# Antibody Fv variants against a DUF4258 domain-containing protein

Target, a DUF4258 domain-containing protein from Pseudomonadota: MIDPVPMRMNEATALKVLREIAQDSAQVIFTHHDRKRMRQRKVSPVQVLTCLQRGIVSEPVALDMHGNWKLTVTHRVAGKDLDVAVAIDVPKRAIVITVF

Starting Fv, numbered sequentially along each chain: VH: QVQLVQSGAEVKKPGSSVKVSCKASGGNIKDLVVSWVRQAPGQGLEWMGWILPYFDVANYAQKFQGRVIITADESSNTAYMELNSLKSEDTAVYYCAKPSEDGSGLGGLVASKGGIIWGQGTMVTVSS VL: DIVLTQTPLSLPVSLGDQASISCRSSQSLVTSDGYTFLHWYLQKPGQSPKLLIYKVSNRASGVPDRFSGSGSGTDFTLKISRVEAEDLGVYFCSQVNSNVYVTFGAGTKLELK

Folding the sequences together gives this model.
């Protein structure tokens, strides 16, 4: 339970890219589904952005069906762990998949 | 439609270096993911690495780590592959390639219905 | 690294024959999300490789329906139902993996008897 996923070369690269994208909130895209889940879990867009900017990879980096990097990033916000699943859409967009 | 046009053939001596260029047209190099693949005469294809020019991030196959440098230059709209300490077994055709559709293929050569766009290849011959 | 083993290395055929080419992976190619980035290319002499099949079984644009791909896990097959002269050349399988970027099979030469 305290054995974090080892950082891999693709993880370091994907996280660097994600953090650079997340500096511009206009580049982080929330879907209709994301907004619904954020309301249910009482999570604000600012908290999601903070997680993308400051969090660590919590699951191995994968390729989605389109070949985009898919990450799950975790960060502690307001006394709870916030996990954000996100896809990187080259060259400079991040599409939030879900929040949990 | 992006096209990739590579530099011409080169003859090199062992121990020297070669730098192959891959010029993009019909699109901006910063919007692309560019992979490099080589093929020795009569042999199969060998992936060397890739670059994400927007972020100036490159990754290399372990076999080439330390000998290959992949870069891109926005002002010339060109990606480069430099291979150092050349040996006779580095004699090959060197290709640059990208997925045909923008916004996909961050894993390198992830193909889609539109396929992969290849440069025409650059023959590099290493001989004494 | 993931190794792809193609068989046969040379496949002599007559025009109109069915051809079958195997690609076997040293480990499962199924990602955690259930996708498999196993592709097939044809390379003709003096040309760059051309994509035929992506993600195991999907034909690329402009590829005739006589080409089909199948398989799962570690075993994959490319079939040509009726070989035409334009199909001659070397066929490669490839895989893309987020931790091991890209590897290729050694190739299968489809040639006339």
């Amino acid at each position: 339970m305290i054995d974090p996923v080892p950082m891999r070369m693709n993880e370091a690269t994907a996280l660097k890219v994600l953090r650079e994208i997340a500096q511009d909130s206009a580049q982080v895209i929330f879907t209709h589904h994301d907004r619904k889940r954020m309301r249910q879990r009482k999570v604000s867009p600012v908290q999601v952005l903070t997680c993308l900017q400051r969090g660590i990879v919590s699951e191995p980096v994968a390729l989605d069906m389109h070949g985009n990097w898919k990450l799950t990033v975790t960060h502690r916000v307001a006394g709870k762990d916030l996990d954000v699943a996100v896809a990187i859409d080259v060259p400079k967009r991040a599409i939030v998949i879900t929040v949990f | 439609q992006v096209q990739l046009v590579q530099s011409g053939a080169e003859v090199k001596k062992p121990g020297s270096s070669v730098k192959v260029s891959c010029k993009a047209s019909g699109g901006n190099i910063k919007d692309l993911v560019v992979s490099w693949v080589r093929q020795a005469p009569g042999q199969g294809l060998e992936w060397m690495g890739w670059i994400l020019p927007y972020f100036d991030v490159a990754n290399y196959a372990q076999k080439f780590q330390g000998r290959v440098i992949i870069t891109a230059d926005e002002s010339s709209n060109t990606a480069y592959m430099e291979l150092n300490s050349l040996k006779s077994e580095d004699t090959a055709v060197y290709y640059c390639a990208k997925p045909s559709e923008d916004g996909s293929g961050l894993g390198g050569l992830v193909a889609s219905k539109g396929g992969i766009i290849w440069g025409q290849g650059t023959m590099v011959t290493v001989s004494s | 690294d993931i190794v792809l083993t193609q068989t046969p290395l040379s496949l002599p055929v007559s025009l109109g024959d069915q051809a079958s080419i195997s690609c076997r992976s040293s480990q499962s190619l199924v990602t955690s999300d259930g996708y498999t980035f196993l592709h097939w290319y044809l390379q003709k002499p003096g040309q760059s490789p051309k994509l035929l099949i992506y993600k195991v079984s999907n034909r690329a644009s402009g590829v005739p329906d006589r080409f089909s791909g199948s398989g799962s896990g570690t075993d994959f097959t490319l079939k040509i139902s009726r070989v035409e002269a334009e199909d001659l050349g070397v066929y490669f399988c490839s895989q893309v993996n987020s931790n091991v970027y890209v590897t290729f099979g050694a190739g299968t030469k489809l040639e006339l008897k």

All structures and binding effects were computational predictions, with no experimental measurement behind them.

## 1. Light-chain F37H and S98N

The light-chain F37H/S98N variant was predicted to be a severely impaired binder. Phe37 (CDR-L1) had packed against target Leu63, while Ser98 (CDR-L3) had touched target Ala62 and hydrogen-bonded to Asn10 and the Val61 backbone. The variant could not be placed reliably. A more polar ring at 37 or crowding at 98 may have been responsible.

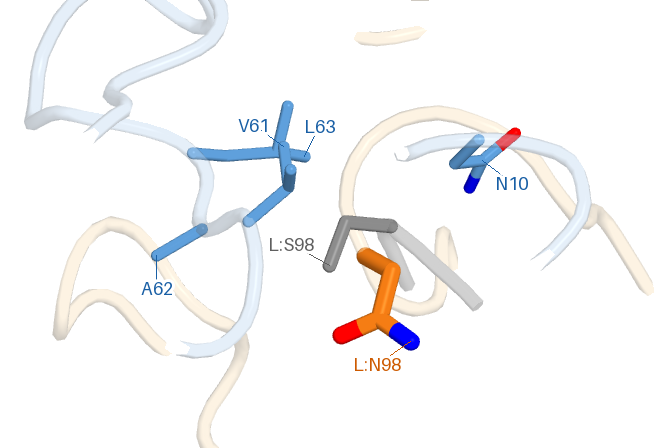
Light-chain S98N overlaid on the earlier pose near target Asn10, Val61 and Ala62, with the old side chain gray, the new one orange and target residues blue. Here and below, any dashes link polar atoms that lie close in one sampled model; the text follows the consensus of the predictions, so the two can differ.

## 2. Light-chain Y35M and K55P

With light-chain Y35M and K55P, predicted binding fell below that of the working design, still the starting Fv. Tyr35 (CDR-L1) had covered target Asp64 and Met65, whereas methionine reached only Met65. Lys55 (CDR-L2) had hydrogen-bonded to the target Met65 backbone, which proline, lacking a donor, could not do.

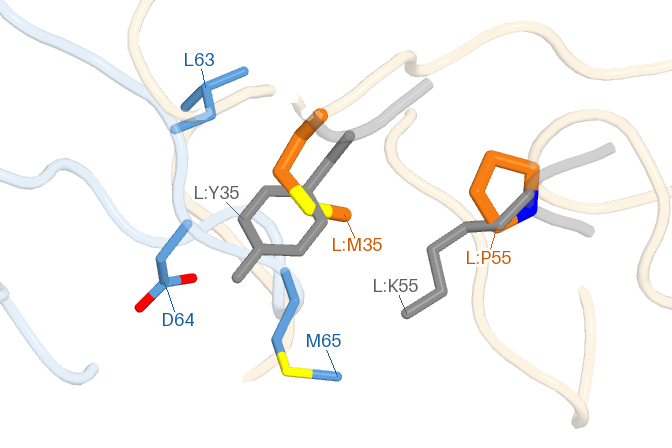
Light-chain Y35M and K55P beside target Leu63, Asp64 and Met65.

## 3. Heavy-chain L52F and G107N

The heavy-chain L52F/G107N variant was expected to bind more weakly than the working design. Phe52 (CDR-H2) met target Val90 as leucine had, and Asn107 (CDR-H3) only grazed target Gly67. Light-chain Phe37 gained contact with Gly67, but heavy-chain Leu106 lost its backbone hydrogen bond there, perhaps because replacing the adjacent glycine restricted the loop.

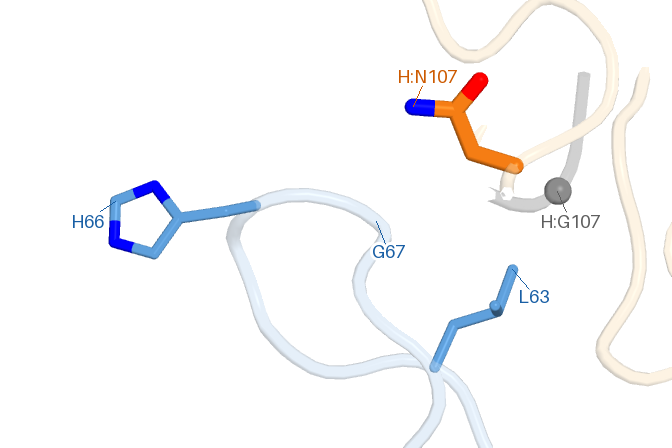
Heavy-chain G107N near target Leu63, His66 and Gly67.

## 4. Heavy-chain S104Y and light-chain Y101H

Predicted affinity was about unchanged by heavy-chain S104Y with light-chain Y101H. Ser104 (CDR-H3) had brushed target His66 and Asn68; tyrosine packed against His66 and hydrogen-bonded to it, and heavy-chain Gly105 added a backbone bond to the same residue. These gains were apparently offset as heavy-chain Leu106 released target Gly67 and Ile88 and light-chain Ser98 lost its bond to target Val61. Light-chain position 101 made no lasting contact in either form.

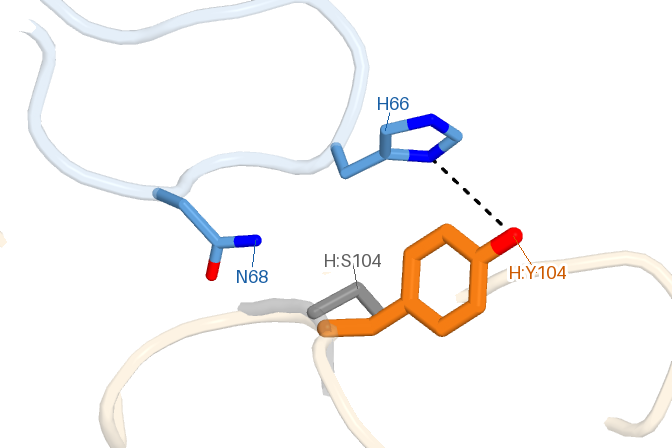
Heavy-chain S104Y beside target His66 and Asn68.

## 5. Light-chain F37L and V96G

For light-chain F37L with V96G, the computed verdict was a greatly impaired binder. Phe37 had rested on target Leu63, which Val96 (CDR-L3) lightly touched. No dependable pose emerged, but shrinking both side chains may have left this hydrophobic strand residue poorly covered.

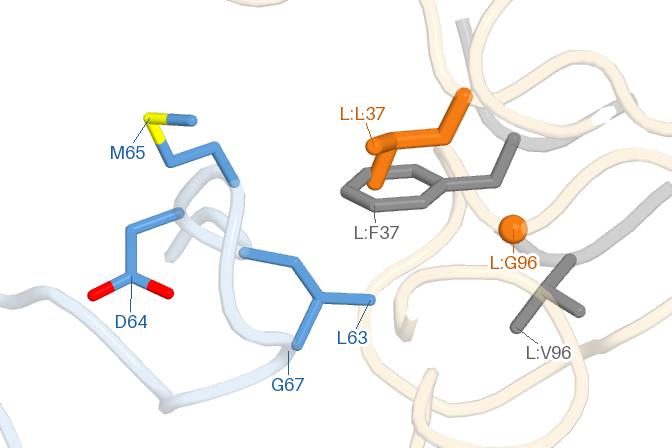
Light-chain F37L and V96G near target Leu63, Asp64, Met65 and Gly67.

## 6. Heavy-chain Y54D and L106Y

Heavy-chain Y54D and L106Y sent predicted binding far below that of the working design. Tyr54 (CDR-H2) had lain against target Lys92. Leu106 (CDR-H3) had packed against target Trp69, Ile88 and Val90 and formed a backbone bond with Gly67. The new binding mode was uncertain; tyrosine may have been too bulky at 106, or aspartate too short to replace the packing at 54.

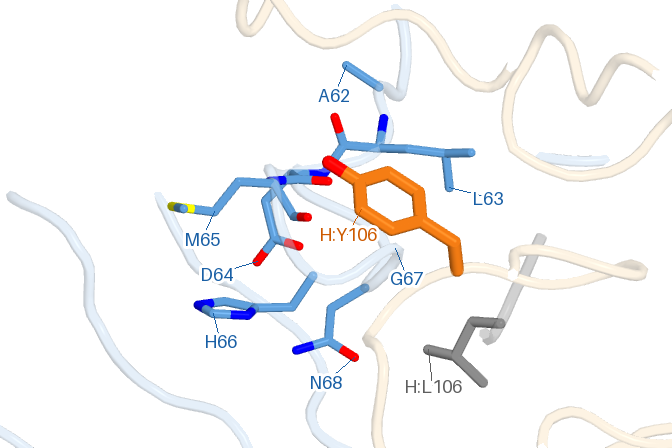
Heavy-chain L106Y overlaid on the earlier pose along target Ala62 to Asn68.

## 7. Heavy-chain Y54F and L106I

The heavy-chain Y54F/L106I variant was expected to bind about as tightly as the working design. Phe54 still contacted target Lys92, suggesting that the tyrosine hydroxyl was dispensable. Ile106 kept the Gly67 bond and Trp69 packing but lost target Ile88 and Val90, at little apparent cost.

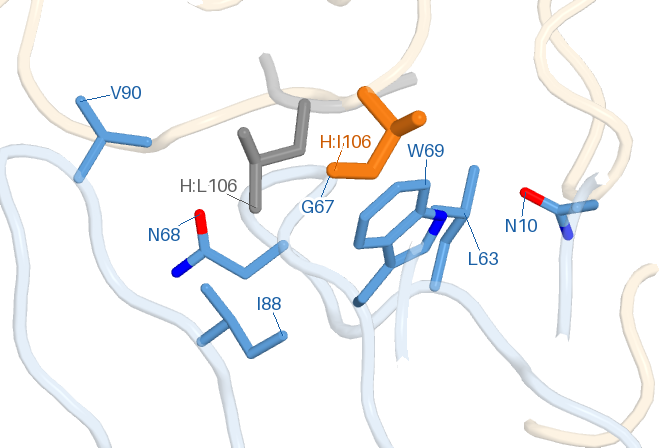
Heavy-chain L106I among target Gly67, Trp69, Ile88 and Val90.

## 8. Heavy-chain K30V and light-chain Y35K

Modelled affinity was sharply diminished by heavy-chain K30V with light-chain Y35K. Lys30 (CDR-H1) had only skimmed target Pro91, while Tyr35 had packed against target Asp64 and Met65. No credible complex resulted. Losing the ring was a plausible cause, as with Y35M, and the nearby negative charge of Asp64 evidently did not rescue the variant.

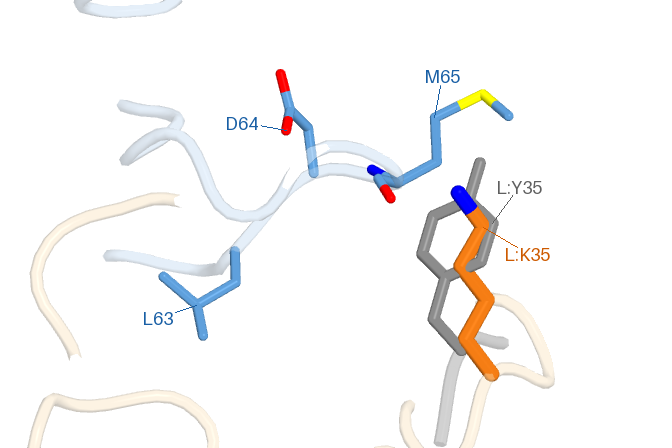
Light-chain Y35K overlaid on the earlier pose beside target Leu63, Asp64 and Met65.

## 9. Heavy-chain N59V and light-chain F37Y

The variant pairing heavy-chain N59V with light-chain F37Y was predicted to be a much poorer binder. Asn59 (CDR-H2) had lightly touched target Met9, Asn10 and Thr13, and Phe37 had covered target Leu63. The pose became unreliable. Valine removed a polar group facing the target helix, and tyrosine added one near a hydrophobic contact; either could have been costly.

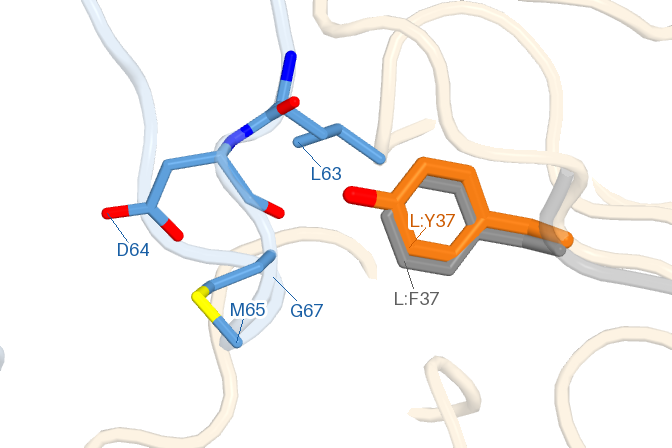
Light-chain F37Y overlaid on the earlier pose near target Leu63, Asp64, Met65 and Gly67.

## 10. Light-chain D33N and F37Y

With light-chain D33N and F37Y, predicted binding was far down on the working design. Asp33 (CDR-L1) had formed a salt bridge with target Lys70, which neutral asparagine could not supply. No trustworthy pose was obtained. Since F37Y, beside target Leu63, also appeared in the preceding variant, the charge loss could not be singled out.

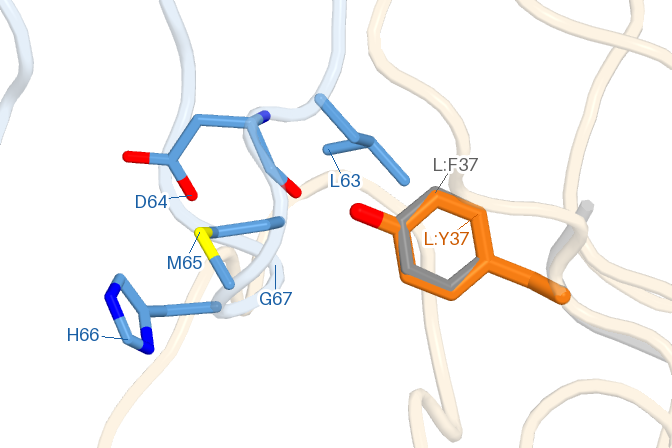
Light-chain F37Y overlaid on the earlier pose along target Leu63 to Gly67.

## 11. Heavy-chain Y54R and light-chain S98A

The variant with heavy-chain Y54R and light-chain S98A was expected to bind more tightly, and it became the working design. Arg54 kept tyrosine's contact with target Lys92, added packing against Pro91 and hydrogen-bonded to the Pro91 backbone. Its long aliphatic stem and terminal donors seemed to suit this loop despite the neighboring positive charge. Ala98 gave up the bond to target Val61 but retained Ala62 packing and the backbone bond to Asn10. Light-chain Phe37 also reached target Gly67.

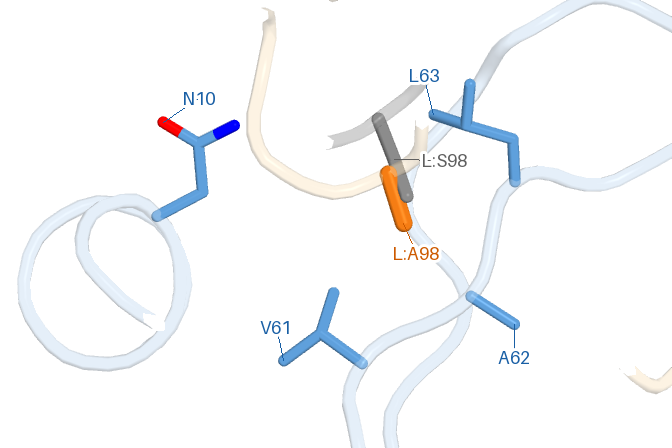
Light-chain S98A near target Asn10, Val61, Ala62 and Leu63.

## 12. Heavy-chain D102G and L106G

Predicted affinity improved over the working design with heavy-chain D102G and L106G, and both swaps were carried forward. Asp102 had made no persistent contact, and Gly102 only grazed the target. Gly106 surrendered leucine's packing against target Trp69, Ile88 and Val90 and its bond to Gly67.

In exchange, heavy-chain Gly103 formed backbone hydrogen bonds with target His66 and Asn68, and Ser104 now lay against target Asn68 and Ile88. The glycines probably let CDR-H3 settle into a different conformation. Elsewhere in the heavy chain, Phe55 shifted from target Pro91 to Lys92, Leu52 loosened from Val90, and Asn59 lost a bond to Asn10.

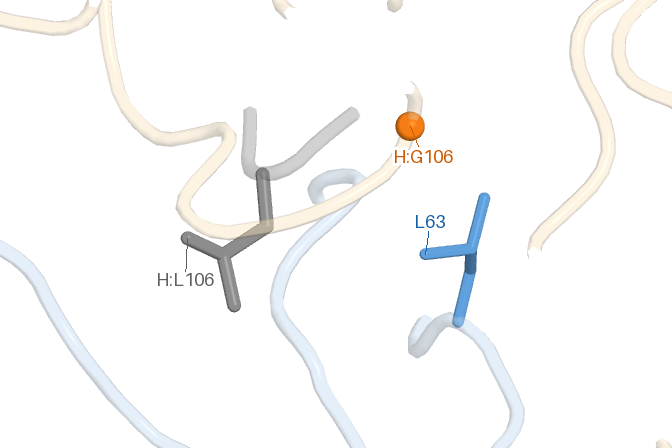
Heavy-chain L106G near target Leu63, with the previous binder overlaid on the new pose.

## 13. Heavy-chain V34I and S112T

For heavy-chain V34I with S112T, the computed verdict was a roughly equivalent binder, and neither swap was kept. Positions 34 (CDR-H1) and 112 (CDR-H3) lacked stable target contacts before and after, consistent with these conservative changes having little effect.

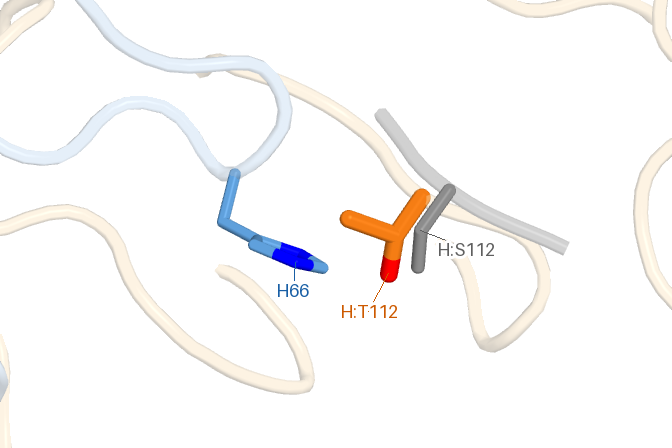
Heavy-chain S112T and target His66.

## 14. Heavy-chain F55V and G103N

Heavy-chain F55V and G103N lowered predicted binding drastically. Phe55 (CDR-H2) had spanned target Val17, Glu20, Ile21 and Lys92. The smaller valine gained packing and a backbone bond with Lys16 but reached neither Ile21 nor Lys92. Asn103 lost glycine's backbone bonds to target His66 and Asn68, possibly because it could not adopt the same conformation. Heavy-chain Arg54, Asn59 and Ser104 also lost contacts.

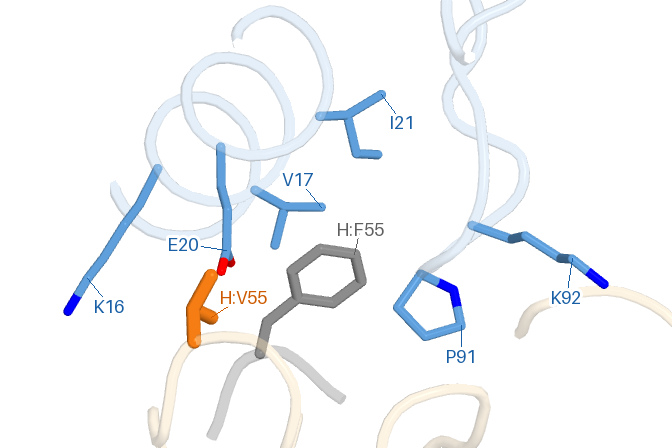
Heavy-chain F55V among target Lys16, Val17, Glu20, Ile21 and Lys92.

## 15. Heavy-chain L52P and S104E

The heavy-chain L52P/S104E variant was expected to bind far more weakly than the working design. Pro52 lost leucine's already faint contacts. Ser104 had hydrogen-bonded to target Asn68, Trp69 and Ile88, whereas glutamate merely brushed Gly67 and Pro91, and heavy-chain Gly103 lost its bond to target His66. Tyrosine had been tolerated at 104 before the glycine swaps, so any need for serine probably belonged to the rearranged loop.

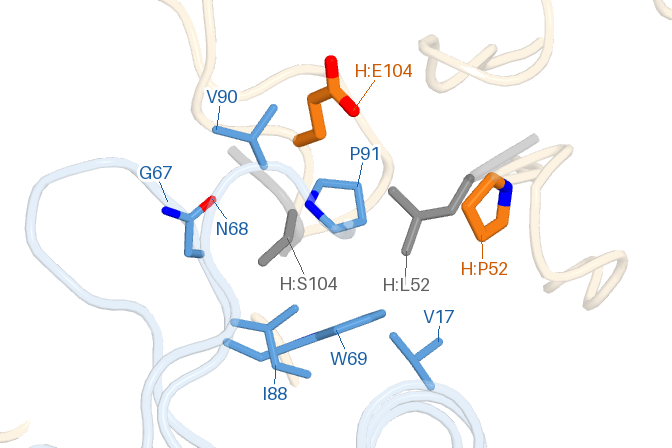
Heavy-chain S104E and L52P near target Val17, Asn68, Trp69, Ile88 and Val90.

## 16. Heavy-chain G105R and light-chain N99Q

Modelled affinity was diminished by heavy-chain G105R with light-chain N99Q. Arg105 packed against target Gly67 but lacked glycine's backbone bond to it, and the bond from heavy-chain Gly103 to target His66 also disappeared. Asn99 (CDR-L3) had hydrogen-bonded to target Arg8 and Asn10; the longer glutamine reached only Asn10, through its backbone. Packing gained elsewhere apparently did not compensate.

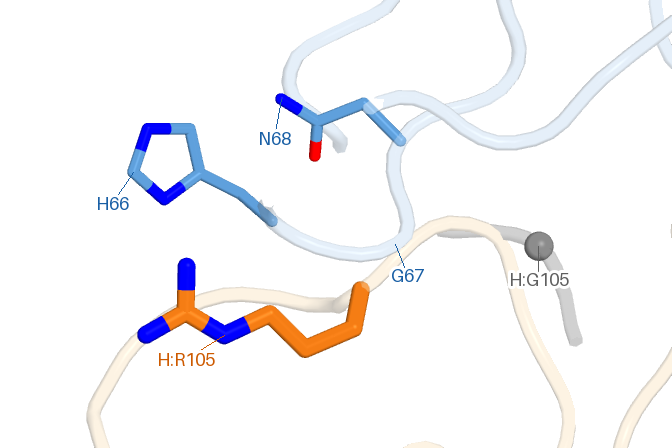
Heavy-chain G105R near target His66, Gly67 and Asn68, with the previous binder overlaid on the new pose.

## 17. Heavy-chain F55L and light-chain F37Y

The variant combining heavy-chain F55L and light-chain F37Y was predicted to be a severely impaired binder. Of phenylalanine's partners, Leu55 retained only target Val17. Tyr37 stayed on target Leu63 and hydrogen-bonded to the Asp64 backbone but lost Met65, so its hydroxyl could be accommodated here without rescuing the variant. Heavy-chain Ser104 lost bonds to target Asn68 and Trp69, and Val57 left target Thr13.

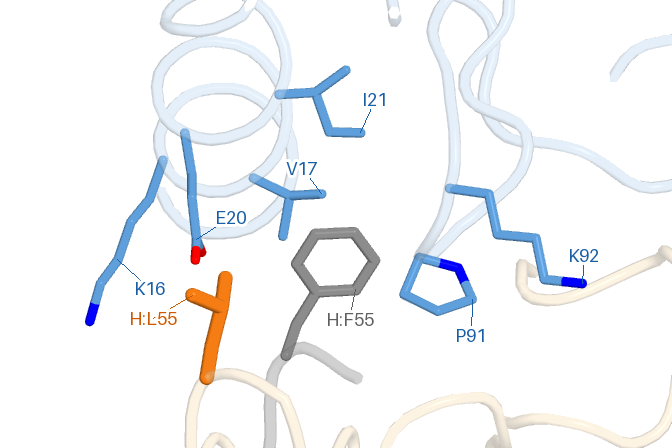
Heavy-chain F55L among target Val17, Glu20, Ile21 and Lys92.

## The final design and what the predictions favored

The best design was variant 12, carrying heavy-chain Y54R, D102G and L106G with light-chain S98A. It was predicted to bind far better than the starting Fv, with moderate confidence in the interface.

Final sequence: VH: QVQLVQSGAEVKKPGSSVKVSCKASGGNIKDLVVSWVRQAPGQGLEWMGWILPRFDVANYAQKFQGRVIITADESSNTAYMELNSLKSEDTAVYYCAKPSEGGSGGGGLVASKGGIIWGQGTMVTVSS VL: DIVLTQTPLSLPVSLGDQASISCRSSQSLVTSDGYTFLHWYLQKPGQSPKLLIYKVSNRASGVPDRFSGSGSGTDFTLKISRVEAEDLGVYFCSQVNANVYVTFGAGTKLELK

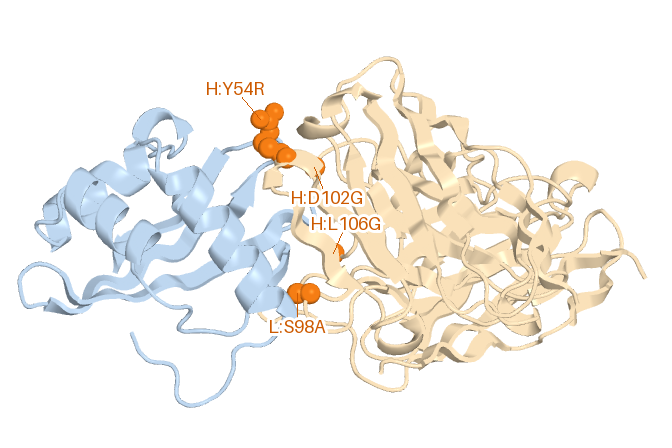
The final complex, with the target pale blue, the binder pale orange and side chains differing from the start as orange spheres.

Because swaps came in pairs, individual preferences remained inferences. In the heavy chain, the predictions favored a flexible CDR-H3, with glycines at 102, 103, 105 and 106 around Ser104, hydrogen-bonding along target His66 to Trp69 and to Ile88. CDR-H2 supplied aromatic packing from Trp50 against target Trp69 and Phe55 against the Val17–Ile21 helix. Val57 and Asn59 met the same helix near Thr13, and the long, hydrogen-bonding Arg54 lay along target Pro91 and Lys92.

In the light chain, they favored aromatic Tyr35 and Phe37 over target Leu63 to Met65, acidic Asp33 opposite target Lys70, and Lys55 as a donor to the Met65 backbone. A small residue at 98 suited target Ala62, with polar Asn99 facing target Arg8 and Asn10.

The changes to avoid, on these predictions, were replacing light-chain Phe37, even with tyrosine, removing the ring at light-chain 35 or heavy-chain 55, and putting larger side chains at heavy-chain 103 to 105 in the glycine-rich loop.